An antibody Fv against a Snodgrassella alvi peptidase domain

The target was a Peptidase S24/S26A/S26B/S26C domain-containing protein from Snodgrassella alvi. The site was a largely hydrophobic patch of strands and loops, bordered by a short helix and several charged residues. All structures and binding effects described here were computed, and none was measured.

Target sequence: MVEVSEKWARNNIGNNLKSISIITASGDSMHPTFHNGDWLFVDQTINFYEGDGIYVFASAIGLKVKRLQRALNGDLWVVSDNKAYTIDVIPKSELDTIKICGKVVATLRLERI

Starting Fv: VH: DVQLQESGPSLVKPSQTLSLTCSVTGDFDIDDGWSWIRKFPGNRLEYMGYVFYQGFTGYNPSLKSRISITRDTSKNQYYLDLNSVTTEDTATYYCANVAGDYWGQGTLVTVSA VL: DIVLTQSPATLSVTPGNSVSLSCRASQSVSKHLHWYQQKSHESPRLLIKYASTLESGIPSRFRGRGRGTRFRLSINSVETEDFGMYFCQQVRLERTTFGGGTKLEIK

Co-folded model of the target and the binder:
Amino acid sequence: MVEVSEKWARNNIGNNLKSISIITASGDSMHPTFHNGDWLFVDQTINFYEGDGIYVFASAIGLKVKRLQRALNGDLWVVSDNKAYTIDVIPKSELDTIKICGKVVATLRLERI
Amino acid sequence: DVQLQESGPSLVKPSQTLSLTCSVTGDFDIDDGWSWIRKFPGNRLEYMGYVFYQGFTGYNPSLKSRISITRDTSKNQYYLDLNSVTTEDTATYYCANVAGDYWGQGTLVTVSA
Amino acid sequence: DIVLTQSPATLSVTPGNSVSLSCRASQSVSKHLHWYQQKSHESPRLLIKYASTLESGIPSRFRGRGRGTRFRLSINSVETEDFGMYFCQQVRLERTTFGGGTKLEIK
């Protein structure tokens, strides 16, 4: 268990700590932005697309963490920062394919030694 | 292997709250999500909703005013509450992981005066 | 919501013969369709993911195909253990839905 001070959390995450969830990253799809085992701090009040950023969202088959970008034509790009992965495109008419759960606002790397 | 087990009452009176528990054991991914699905007489399946370990939920809109799905991560238990039941809520209730590859055995709940 | 219509409602077959079950979606689900089997007094069992990917442990006589709005589940040389209900599920939308089912029964 890693505990952090309230002051550290405000300085590094923001003032609305009650709305923050922690998710442990798994896999390598977002390398180098974050790594397997990193803590992701997720602002649950941002449960909608508010611009380019990294989001947690639900699909019919599970929870995902990816970069979301809106193209000029209104399509939503679902981007893995690891270039070995392909970009998924959600047409603007089909945005209810996913449910945005929150926006990643900070990460904390945990390295095992 | 993952095992899921539904438990709760088999008989509930109209207007009461139906409360069921899904107990999860075995070698499962803690970041998985857990769903409730029911099968009506006549073999029609209805997806009710899900909860993830982190507490994110999504509900079938037809049930949204009556349904609550919660969890106790220390016990690996996931709960369904369905308020204000009627005889039309008589069904076999299943819990499953969101991906659908593990299901409980199901529990028949009869709503009767 | 996306409505899935399965046909036929009941399909009678002699063991050893081959069958094909249909699932039609009210709007495109691309390849985001799963198939389940449910035998009497059992829970649903996932057979096929994403229209055509066979789940681990499922016999190779099961095959899925389709894209968009029309999908089929084929069973080559039906065995007695295959009788029961078959359901399709669209997993395109976060609000997932199931088809009404096809009962596969002995002729």

Numbering runs sequentially along each chain. Initially, heavy Y50, F52 and F56 lay against target A58, G62, L63, Q44 and C101, light V91 covered target A60 and I61, and light R92 formed a salt bridge with target E94. Each mutant was built on and compared with the template, the best design up to that point.

Heavy D31N with light T96S was computed to be unfavorable. The asparagine donated a hydrogen bond to the backbone of target T24, which the aspartate had only grazed, while the smaller serine drew back from target A60. The lost packing may have outweighed the new bond.

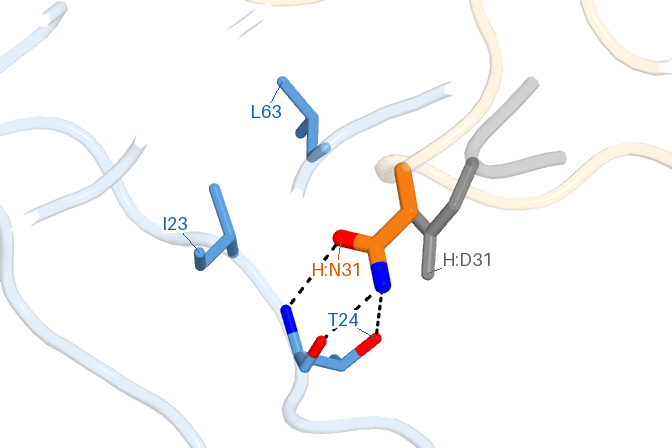
Heavy D31N near target I23, T24 and L63, with the old side chain gray, the new one orange and target residues blue. Only one of the repeated predictions is pictured each time, with dashes for its possible hydrogen bonds; the text follows the consensus of the predictions, so the two can differ.

Light H34Y with light Y50F was predicted to boost binding. Both positions went from skimming target I61 to packing against it, plausibly because aromatic faces suit an exposed isoleucine. Heavy Q54 also reached target S21, and light L93 reached target T97. This became the template.

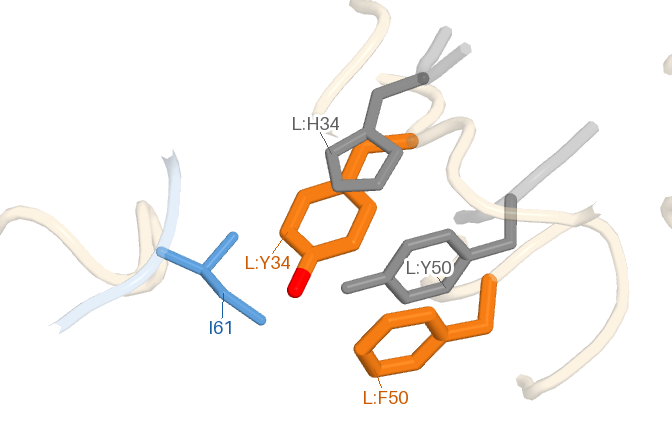
Light H34Y and Y50F beside target I61.

Heavy F56I with light E94I was expected to hurt badly. The phenylalanine had spanned target I23, Q44, L63 and C101. The glutamate had rested on target S59, I98 and K99, its backbone hydrogen-bonded to that of target D96 and T97. No reliable complex emerged, and either loss could have been responsible.

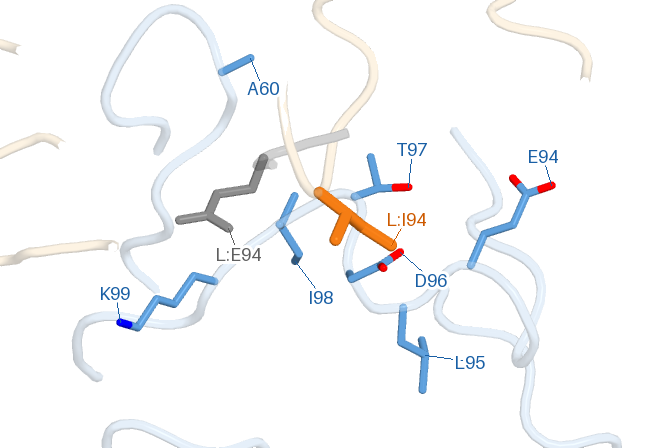
Light E94I, overlaid on the template's pose, near target A60 and E94 through K99.

Light Y34F with light F50V was predicted to be harmful. Both positions let go of target I61, and the Fv shifted, gaining contacts with target E94 and T97 but losing others at S21, T24 and A58. Valine was probably too short to replace the ring, though the missing tyrosine hydroxyl may also have mattered.

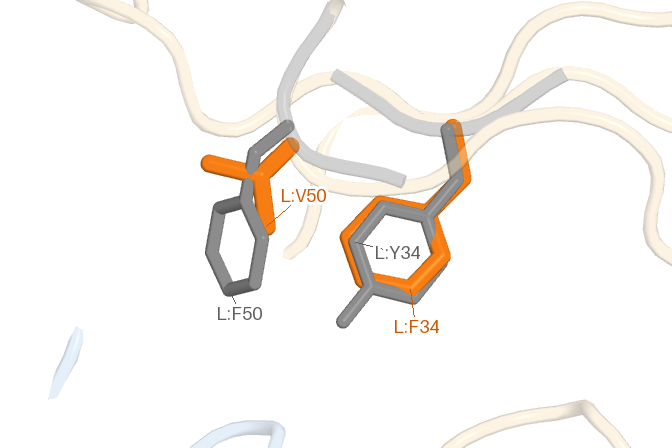
Light Y34F and F50V, with the template overlaid on the new pose and no target residue near enough to draw.

Pairing light Y34F with light E94T was computed to be strongly unfavorable. The phenylalanine hardly reached target I61. The threonine found target F57 and A58 and hydrogen-bonded to the backbone of T97 and K99, but the earlier backbone pairing disappeared, and light R92 swapped its salt bridge from target E94 to D88. The loop seemed to have settled less well.

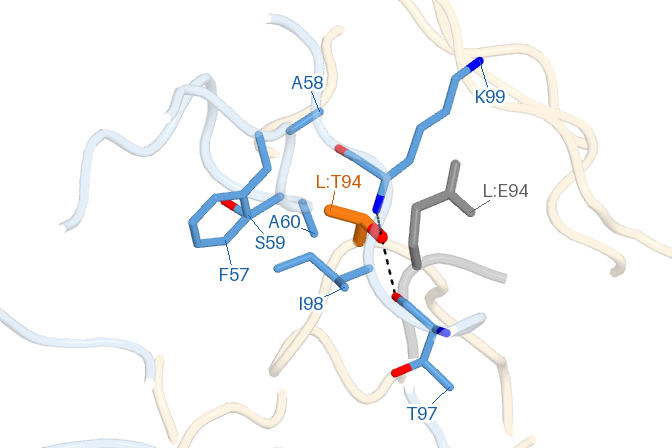
Light E94T among target F57 through A60 and T97 through K99.

Light L93Y with light E94M was predicted to diminish binding sharply. The tyrosine simply kept the leucine's contact with target T97. The methionine lay on target A58 and S59, giving up I98, K99 and the backbone bonds, and light V91 left target A60. A hydrophobic chain was apparently a poor substitute for glutamate beside a lysine.

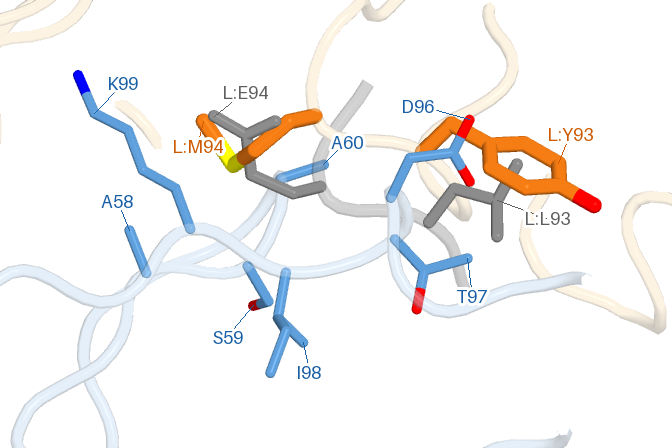
Light L93Y and E94M near target A58 through A60 and D96 through K99.

For heavy F52L with light E94L, the predicted harm was large. The ring that had covered target G62 and L63 was removed along with the glutamate, and the Fv could not be placed with confidence. A flat ring should suit the exposed backbone at a glycine, but the two effects could not be separated.

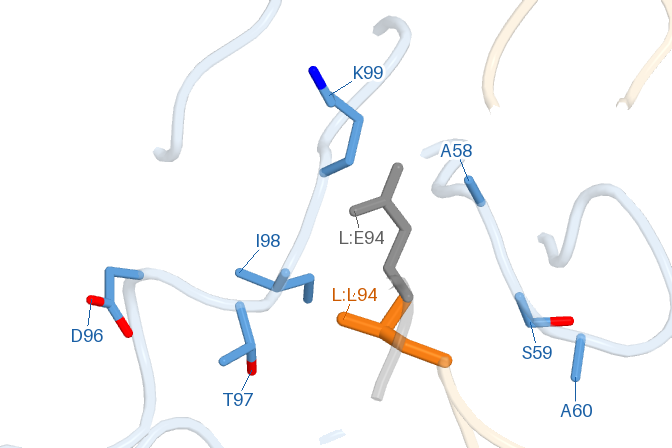
Light E94L near target A58 through A60 and D96 through K99.

Light H32F with light R92H was expected to help. Light H32 had made no lasting contact, whereas phenylalanine packed against target A60, E94 and T97. Light H92 traded the arginine's salt bridge for hydrogen bonds to both the side chain and backbone of target D96. The Fv shifted, so that heavy D31 paired with the backbone of target L63 and light L93 lay on target A58, S59, I98 and K99. New packing and well-aimed hydrogen bonds probably both contributed, and this became the template.

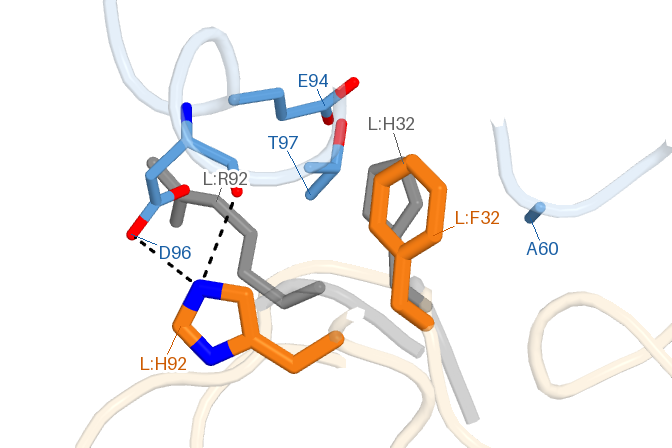
Light H32F and R92H by target A60, E94, D96 and T97, with the preceding template overlaid on the new pose.

Light S30R with light L93I was predicted to be very harmful. The arginine gained a salt bridge to target D96 but dropped the serine's hydrogen bond to target E94, and light H92 lost a bond to D96, suggesting competition. The isoleucine, branched closer to the backbone, no longer reached target I98 or K99. Light F32 and F50 also came off target A60.

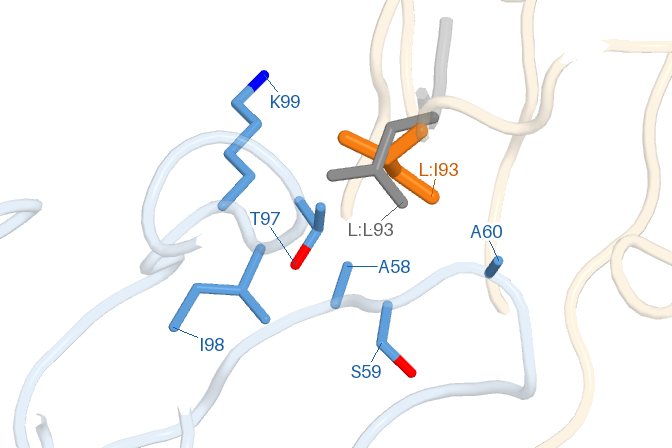
Light L93I beside target A58 through A60 and T97 through K99.

Heavy Y50V with light R95S was computed to be highly unfavorable. No dependable pose remained, although the tyrosine had only brushed target A58 and K99, and the arginine target D96. Such light contacts did not explain the result; these residues may have supported the binding loops.

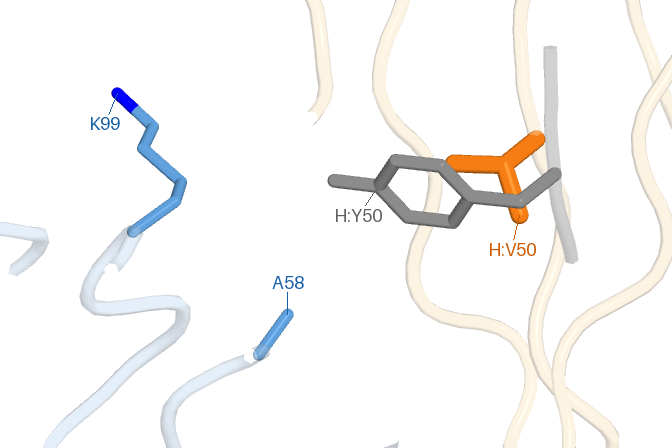
Heavy Y50V near target A58 and K99.

Light S30Y with light H92E was expected to hurt considerably. The tyrosine reached the backbone of target S93 but lost the hydrogen bond to target E94. The glutamate replaced the histidine's bonds to target D96 with a nearby negative charge, presumably repelling it, and light F32 lost target A60 and E94.

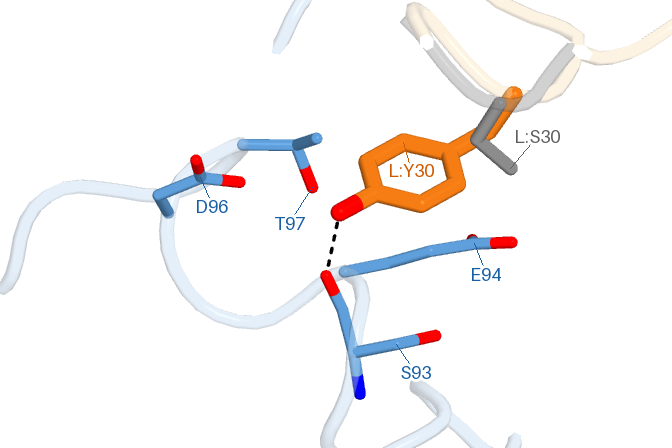
Light S30Y near target S93, E94, D96 and T97.

Heavy D31W, heavy V98L and light T96S together were predicted to be helpful. The tryptophan kept the backbone bond to target L63, spread across I23, S26, L63 and V65, and hydrogen-bonded to S26. An indole suits such a hydrophobic patch with a polar rim. The leucine stayed at the fringe of the site and light position 96 still made no stable contact, so the tryptophan was the likeliest contributor, though it was never tested alone. All three mutations entered the template.

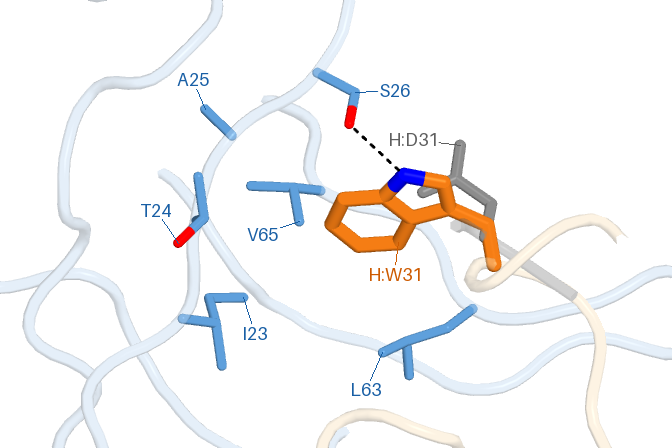
Heavy D31W among target I23 through S26, L63 and V65.

Heavy D32K with light H92Y was predicted to diminish binding greatly. The aspartate had only skirted target I61 and G62, but the histidine had been hydrogen-bonded to target D96. The mutant had no credible pose, perhaps because tyrosine could not reproduce that geometry or because the charge reversal disturbed the heavy-chain loop.

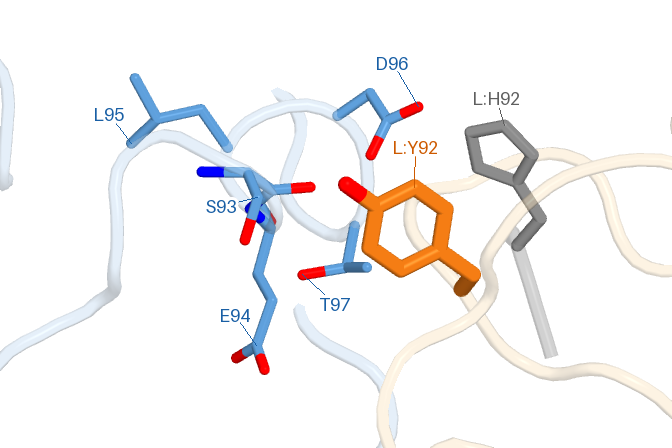
Light H92Y, overlaid on the template's pose, near target S93 through T97.

The combination of heavy Q54L, light F32A and light H92R was computed to be very unfavorable. The leucine kept the glutamine's contacts with target I23 and L63. The alanine abandoned target A60, E94 and T97, while the arginine formed a salt bridge with target D96 but missed its backbone. Light R67 also lost its salt bridge to target E94. The new charge pair seemingly could not repay those losses.

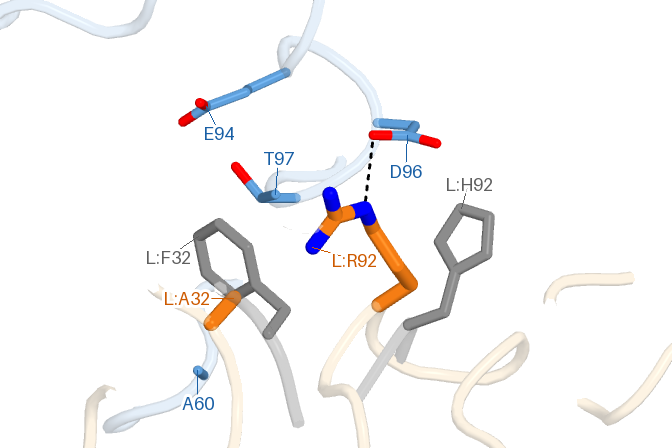
Light F32A and H92R near target A60, E94, D96 and T97.

Heavy F52N with light S30T was expected to hurt severely. A small polar group replaced the ring on target A58, G62 and L63, a methyl was added to the serine that bonded target E94, and no convincing complex formed. Losing the ring was the more drastic change and the likelier cause.

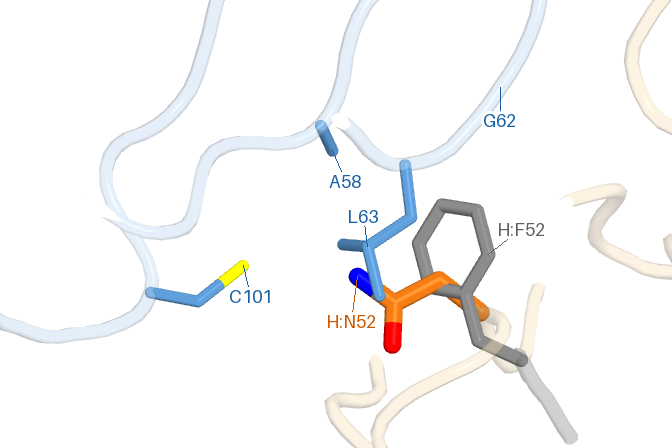
Heavy F52N, overlaid on the template's pose, near target A58, G62, L63 and C101.

Heavy F52I, heavy L98T and light E94Q were together predicted to be highly harmful. They removed the same ring, shortened a peripheral side chain and neutralized the glutamate, which in this template formed a salt bridge with target K99. Again the pose was unresolved, leaving the blame shared.

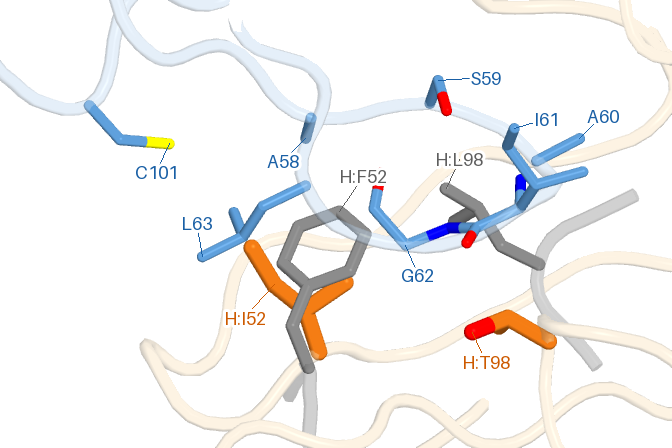
Heavy F52I and L98T near target A58 through L63 and C101.

The best design carried heavy D31W and V98L with light H32F, H34Y, Y50F, R92H and T96S. It had a confidently modelled interface and was predicted to bind far better than the starting Fv.

Final Fv: VH: DVQLQESGPSLVKPSQTLSLTCSVTGDFDIWDGWSWIRKFPGNRLEYMGYVFYQGFTGYNPSLKSRISITRDTSKNQYYLDLNSVTTEDTATYYCANLAGDYWGQGTLVTVSA VL: DIVLTQSPATLSVTPGNSVSLSCRASQSVSKFLYWYQQKSHESPRLLIKFASTLESGIPSRFRGRGRGTRFRLSINSVETEDFGMYFCQQVHLERSTFGGGTKLEIK

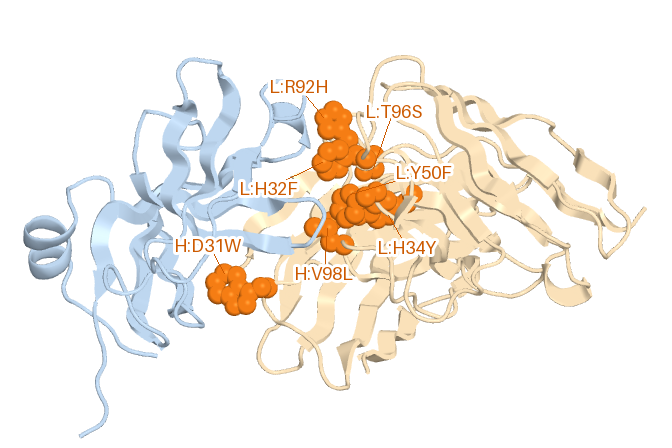
The final complex, with the target pale blue, the Fv pale orange and the mutated side chains as orange spheres.

The predictions favored aromatic cover for this target's hydrophobic surface: heavy W31 over target I23, L63 and V65, heavy F52 over A58, G62 and L63, heavy F56 over I23, V56, L63 and C101, and light F32 and F50 around A60 and I61. Light L93 supplied the reach to target I98 and K99. Along the charged edge they favored specific partners, namely light H92 for target D96, light S30 and R67 for target E94, and light E94 for target K99.

They disfavored shrinking those rings, placing an acid next to target D96, and trading established hydrogen bonds for a new salt bridge. Every mutant that replaced heavy F52 or light E94 was computed to be far worse, though mutations always came in combination, so the role of any single position remained an inference.